Side-chain replacements in a nanobody against a bacterial cytoplasmic protein

Target, a bacterial cytoplasmic protein: MAEEQTPQTELKIDRSNLYREETFTDLKVGMIKRMTPVKSDGTVDKTRKSVFVGQTSLMTPGGPLPLQAVIQAKDLQQAIKKFPEAMKVAMDRLAEEAKKYQEQEQSRVAKPESRIIVPGR

Starting nanobody, numbered sequentially along the chain: QVKLEESGGGLVQAGRSLRLSCAASEHLSGFDWMGWFRQAPGKERESVAVIWTAGGPVSYADSVKGRFTISRDNAKKTLYLQMNSLKPEDTAVYYCAAQAFSNWGTISWGQGTQVTVSS

Computed backbone of the complex, before any changes:
């Protein structure tokens, strides 16, 4: 039984890299996380830009697999509009990774075509 | 913390039916998906059926299509698996699983219920 070594670190929050996280969901398709940079007193840090992350699930033969991707957006309205494209990019990256895995296994067993299902789509 | 509790397993003759139930501690609308998985002795756990809160096609394993039906009752906070025309190869521990929107990326698992199909 192998034990994974993790660094022994003091649990200090990095005050220069602090975000307020908000989650927006339609309880159907997925979620958008808005990460607003803040100063250590919790006020908005206008010198850094917000980060948007989209999340959904992809059906695979092993069950649903969580997907996420950064959404290149300046506000929530734009993030909502770009969500489908961002999830498609994440799916394409996953498919590329699955192709690399399948190439590693070509000498053993041919795999059936992967199924990619986005909830509600 | 989401709690899932399976029931309805047991010993059954091949060709007969069973209905599994999974009681959830929260409203089902709070889940992105719910599903049934199974693990036979010496095998990896596999997906059996998955239902999505957003709708769309239910996902079934090829080996159970046409025989098993997943459904849910939101009022009772319960997920069901109707298993018809059972075969000995359906013998496994069956697990209910779900992923809540509030705890994205984490799958909640039930303790499992044994289904044994005798020939």
């Amino acid at each position: 039984m192998a034990e994974e070594q993790t660094p022994q670190t003091e649990l200090k929050i990095d005050r220069s890299n602090l975000y307020r996280e908000e989650t927006f969901t339609d309880l159907k398709v997925g979620m958008i996380k808005r990460m607003t940079p803040v100063k250590s007193d919790g006020t908005v840090d206008k010198t850094r830009k917000s980060v948007f992350v989209g999340q959904t699930s992809l059906m695979t033969p092993g069950g649903p697999l969580p997907l996420q991707a950064v959404i290149q957006a300046k506000d929530l309205q734009q993030a909502i509009k770009k969500f489908p494209e961002a999830m498609k990019v994440a799916m394409d990256r996953l498919a590329e990774e699955a192709k690399k895995y399948q190439e590693q296994e070509q000498s053993r067993v041919a795999k059936p075509e992967s199924r990619i299902i986005v909830p509600g789509r | 913390q989401v709690k899932l509790e399976e029931s309805g397993g047991g010993l059954v003759q091949a060709g007969r039916s069973l209905r599994l139930s999974c009681a959830a501690s929260e409203h089902l609308s709070g889940f992105d998906w719910m599903g049934w998985f199974r693990q036979a002795p010496g095998k990896e756990r596999e997906s059996v059926a998955v239902i999505w809160t957003a709708g769309g096609p239910v996902s079934y394993a090829d080996s159970v299509k046409g025989r098993f039906t997943i459904s849910r009752d939101n009022a009772k906070k319960t997920l069901y698996l109707q298993m018809n025309s059972l075969k000995p190869e359906d013998t496994a521990v069956y697990y209910c699983a779900a992923q809540a929107f509030s705890n994205w990326g984490t799958i909640s698992w039930g303790q499992g219920t044994q289904v044994t199909v005798s020939s």

All structures and outcomes reported here were computed, and none reflects a measured affinity.

The first candidate carried W52H in CDR2. Trp52 had no assignable contacts, because the starting design, which served as the template, could not be placed reliably on the target. The candidate scored below it, and the smaller histidine ring brought no defined binding mode.

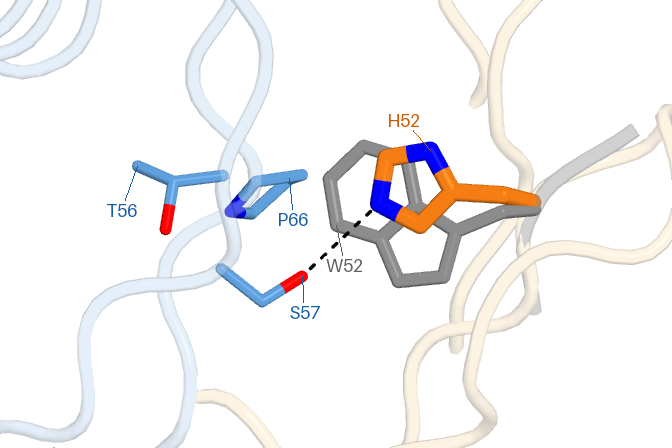
W52H near target Thr56, Ser57 and Pro66, with the old binder overlaid on the new pose (old side chain gray, new orange, target blue). Dashes in these pictures mark polar contacts in a single prediction; some don't hold up in repeat predictions, and the text doesn't count them.

F101Y added a hydroxyl to Phe101 in CDR3, whose partners were likewise unknown. The score was essentially unchanged and the placement still uncertain, so the template was kept.

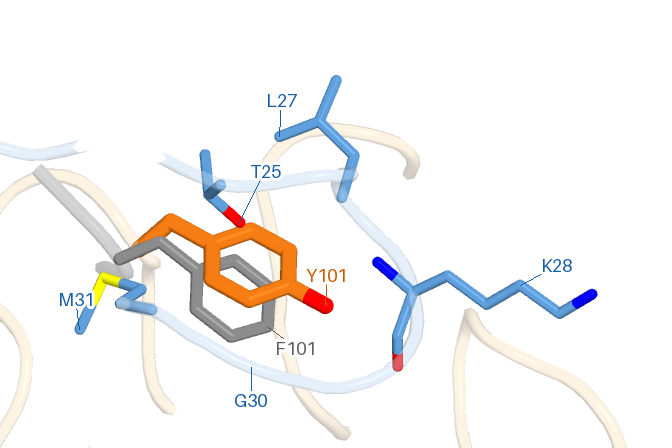
F101Y with target Thr25, Leu27 and Lys28.

D32L/W33E/W52Q altered Asp32 and Trp33 in CDR1 together with Trp52, none of which had known contacts. The modelled interface deteriorated. Losing two tryptophans may have removed useful nonpolar surface, but no dependable geometry supported that inference.

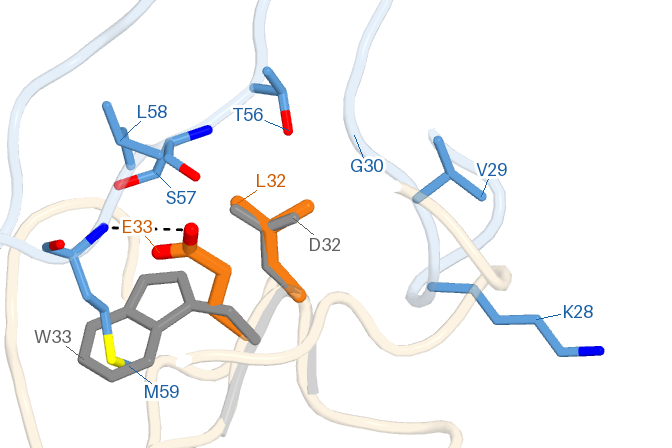
D32L and W33E near target Lys28, Ser57 and Met59, old binder overlaid on the new pose.

V50L/S59W/F101V enlarged the nanobody's Val50 and Ser59 in CDR2 and shortened Phe101, all without established partners. This candidate scored below the template and remained poorly located.

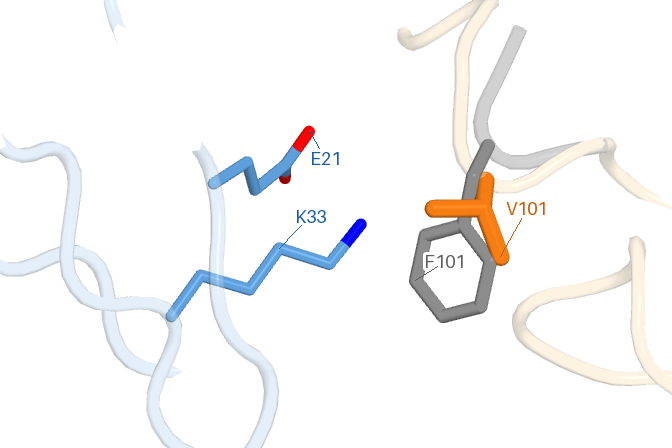
F101V near target Glu21 and Lys33, old binder overlaid on the new pose.

S59T added just a methyl group to the same CDR2 serine. It scored about level with the template, defined no contacts and was not retained.

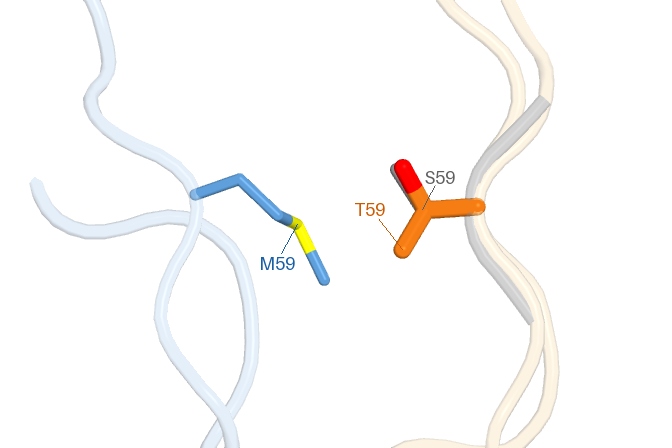
S59T near target Met59, old binder overlaid on the new pose.

V50E/A54E/S59V put two acidic residues and a valine into CDR2, at positions with no assigned contacts. The score fell, and the uncertain pose left the role of the added charge unresolved.

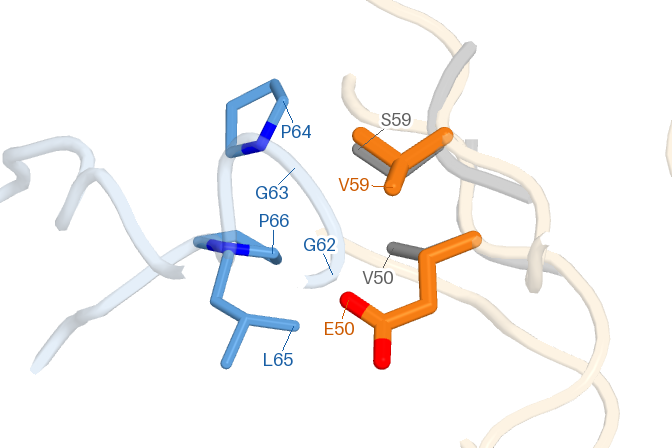
V50E and S59V near target Gly62 to Pro66, old binder overlaid on the new pose.

W52Y/A54V/F101N exchanged one aromatic residue for another, enlarged Ala54 and made position 101 polar, again without known partners. The modelled interface deteriorated, with no trustworthy contacts to explain why.

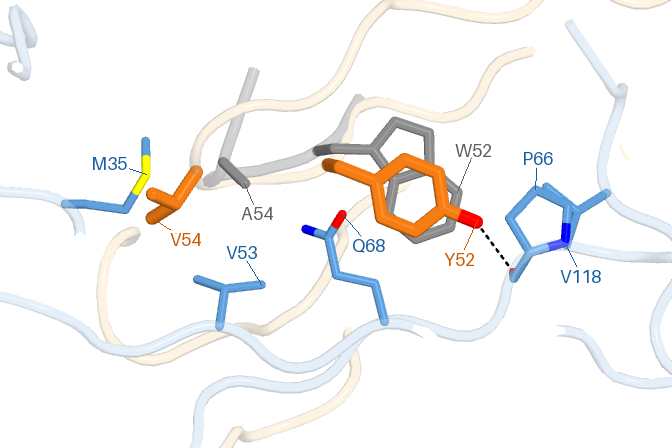
W52Y and A54V near target Met35, Val53 and Pro66, old binder overlaid on the new pose.

A54L alone lengthened the still unplaced Ala54. It scored below the template and produced no settled pose. Every larger residue tried here so far had accompanied a decline, although only leucine was tested singly.

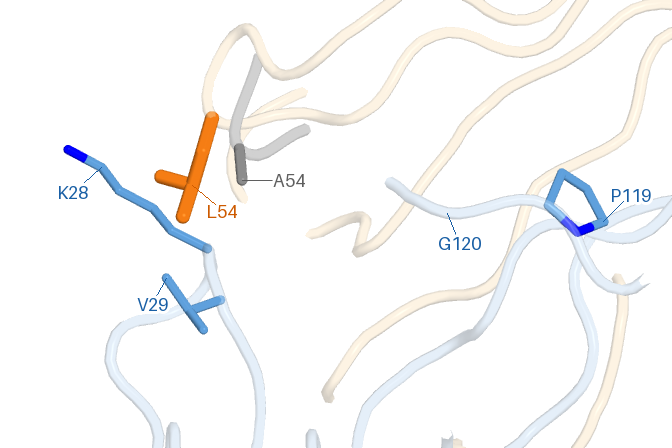
A54L with target Lys28, Val29 and Pro119.

W52Y was then tested by itself at the unplaced Trp52. Like histidine, tyrosine scored below tryptophan, and the structure was too uncertain to supply a reason.

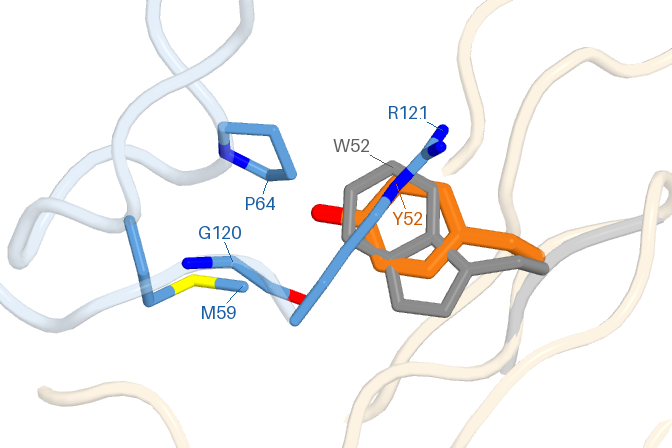
W52Y near target Met59 and Pro64, old binder overlaid on the new pose.

W52K/W104L/G105M replaced Trp52 along with Trp104 and Gly105 in CDR3, none with defined contacts. The modelled interface improved greatly, and this candidate became the template. In the pose that emerged, Lys52 hydrogen-bonded to target Thr56 and the backbone of target Ser57 while lying against target Met59. Leu104 met target Met31 and Gln55, whereas Met105 had no persistent partner. Lysine's polar tip and aliphatic stem plausibly suited this mixed strand surface, and leucine may have fitted more easily than tryptophan, but no single replacement could be credited.

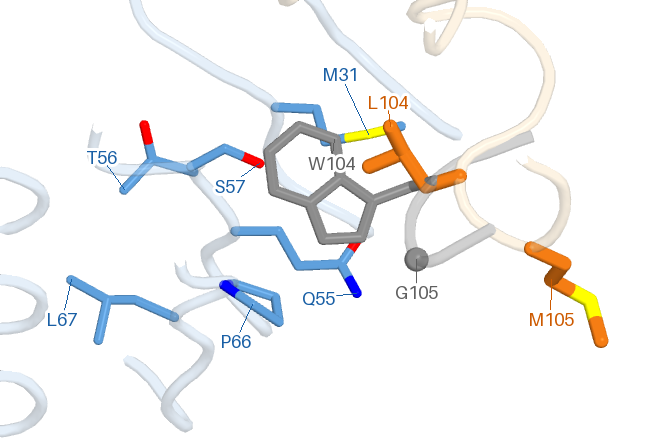
W104L and G105M with target Met31, Gln55, Thr56 and Pro66.

K52M/P57S/F101R changed that lysine, the nanobody's Pro57 in CDR2, which rested against target Met59, and Phe101, which lay against target Leu27 and Lys28. The candidate scored below the new template and adopted a different pose. Met52 touched target Gln55, the new serine had no lasting contact, and Arg101 formed a salt bridge with target Glu21 while approaching the like charge of target Lys33. That ion pair apparently did not compensate for the lost hydrogen bonds and nonpolar contacts.

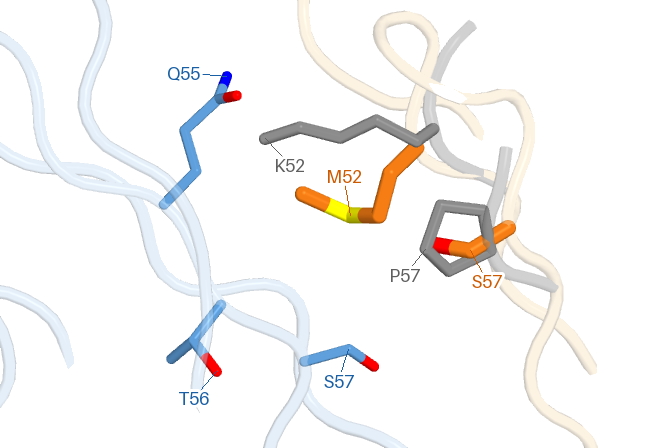
K52M and P57S near target Gln55, Thr56 and Ser57, old binder overlaid on the new pose.

D32E/A54L/F101Y lengthened Asp32, a hydrogen-bond partner of target Ser57, and enlarged Ala54 and Phe101, both in contact with target Lys28. The modelled interface deteriorated sharply, and the pose was no longer reliable. Crowding around Lys28 or a displaced carboxylate could each have contributed.

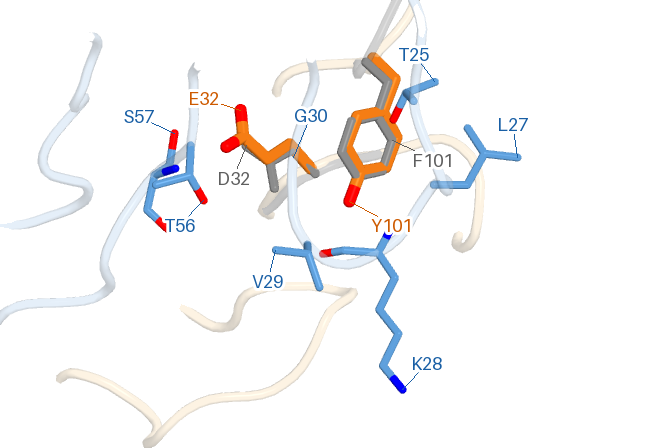
F101Y and D32E near target Leu27, Lys28 and Ser57, variant overlaid on the template's pose.

S29D/A54R/F101Y changed Ser29 in CDR1, which only grazed target Leu27, and the same two neighbours of target Lys28. It scored far below the template, without a defined binding mode. Arginine beside a lysine may have been repulsive, though its effect was not separable from the others.

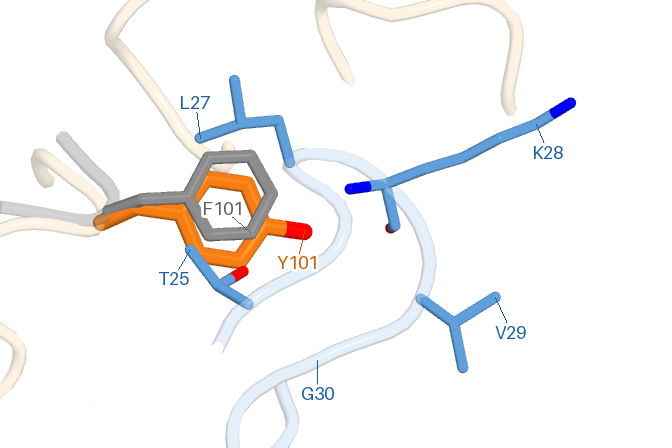
F101Y with target Thr25, Leu27 and Lys28.

S29F/K52W/P57R enlarged Ser29, restored tryptophan in place of the hydrogen-bonding Lys52 and removed the proline beside target Met59. A large drop in score followed, and the placement became uncertain. This was consistent with a useful role for Lys52, although three bulky side chains had arrived together.

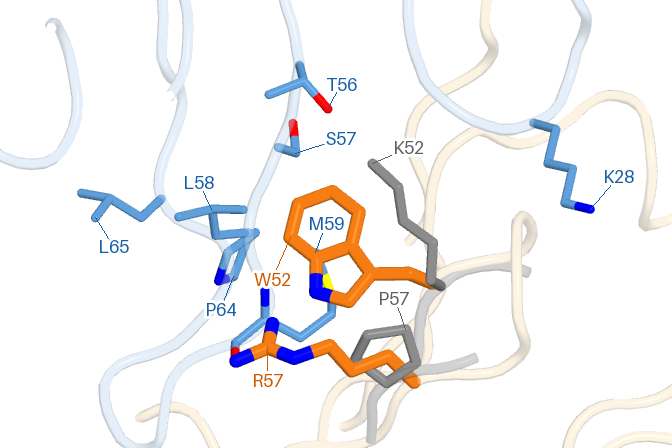
K52W and P57R near target Thr56, Ser57 and Met59, variant overlaid on the template's pose.

D32V/V50S/F101Y replaced the aspartate bonded to target Ser57, the valine against target Met59 and Gly63, and Phe101 beside the target's Leu27 loop. The candidate fell far below the template and could not be located reliably. Valine could not keep the side-chain hydrogen bond, and serine offered less nonpolar surface. F101Y had now featured in three large declines, but never alone, and it had been neutral in the starting design.

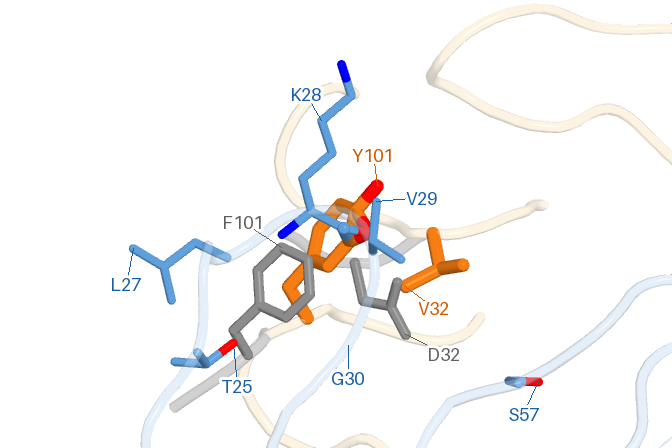
F101Y and D32V with target Leu27, Lys28 and Ser57.

Q99S shortened Gln99 in CDR3, which made only marginal contact with target Ser57. This candidate scored far above the template and replaced it. Ser99 was just as peripheral, but the pose shifted. Val50 gained target Pro64, and Leu104 gained target Gly30 and a hydrogen bond from its own backbone to target Gln55. Meanwhile, Trp33 lost target Met59, Val50 lost target Gly63, and Lys52 lost its bond to the target's Ser57 backbone. The benefit was probably indirect, with the smaller residue letting CDR3 settle against the target strand.

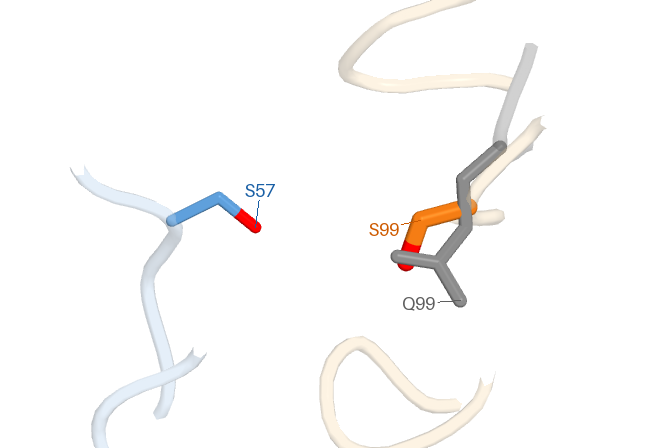
Q99S with target Ser57.

W33Y replaced the CDR1 tryptophan that lay against target Pro64. The modelled interface deteriorated severely, and no dependable pose remained. Because this was the only change, the loss pointed to the indole itself, whose broad face probably covered the proline better than tyrosine could.

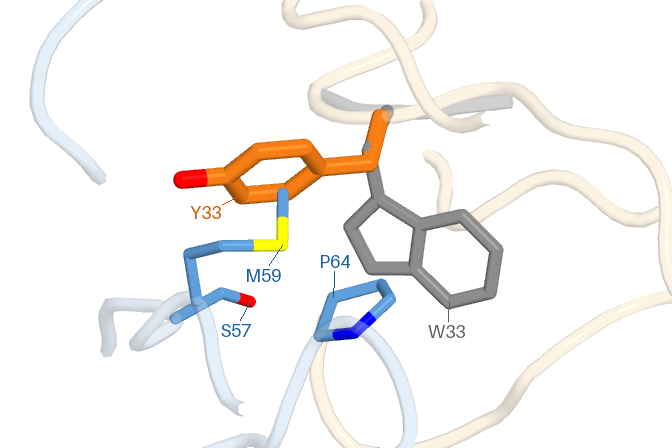
W33Y with target Ser57, Met59 and Pro64.

The best design overall carried W52K/Q99S/W104L/G105M. It scored far above the start, and its interface was predicted with moderate confidence.

Final nanobody: QVKLEESGGGLVQAGRSLRLSCAASEHLSGFDWMGWFRQAPGKERESVAVIKTAGGPVSYADSVKGRFTISRDNAKKTLYLQMNSLKPEDTAVYYCAASAFSNLMTISWGQGTQVTVSS

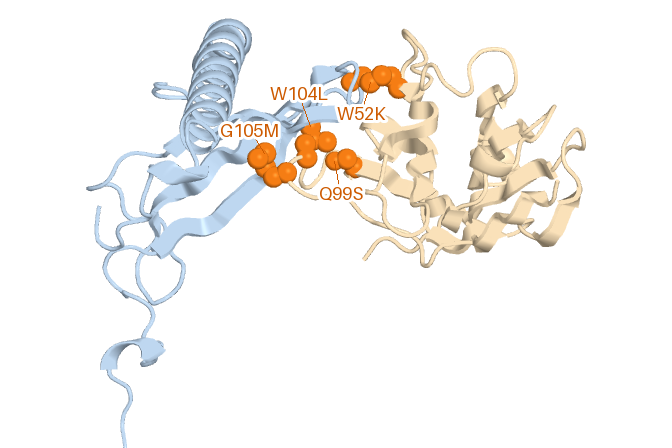
The final complex, target pale blue and nanobody pale orange, with side chains differing from the start as orange spheres.

The predictions favored largely nonpolar coverage of the target, supported by a few hydrogen bonds. Phe101 covered target Thr25, Leu27, Lys28 and Gly30, with the small Ala54 also beside Lys28. Leu104 met target Gly30, Gln55 and Thr56, and Met105 now reached target Gln55, Pro66 and Gln68. Val50 and Lys52 lay against target Met59, while Val50 and Trp33 covered target Pro64. Hydrogen bonds joined Asp32 to target Ser57 and the Leu104 backbone to target Gln55.

The clearest predicted preferences in the nanobody, each from a single replacement, were tryptophan over tyrosine at position 33 and serine over glutamine at 99. Evidence from combined replacements favored lysine at 52, aliphatic residues at 50, 104 and 105, aspartate at 32 and phenylalanine at 101. The predictions argued against added bulk or charge at 54 and against giving up the contacts along the target's Leu27 loop and Thr56 to Met59 stretch for a salt bridge elsewhere.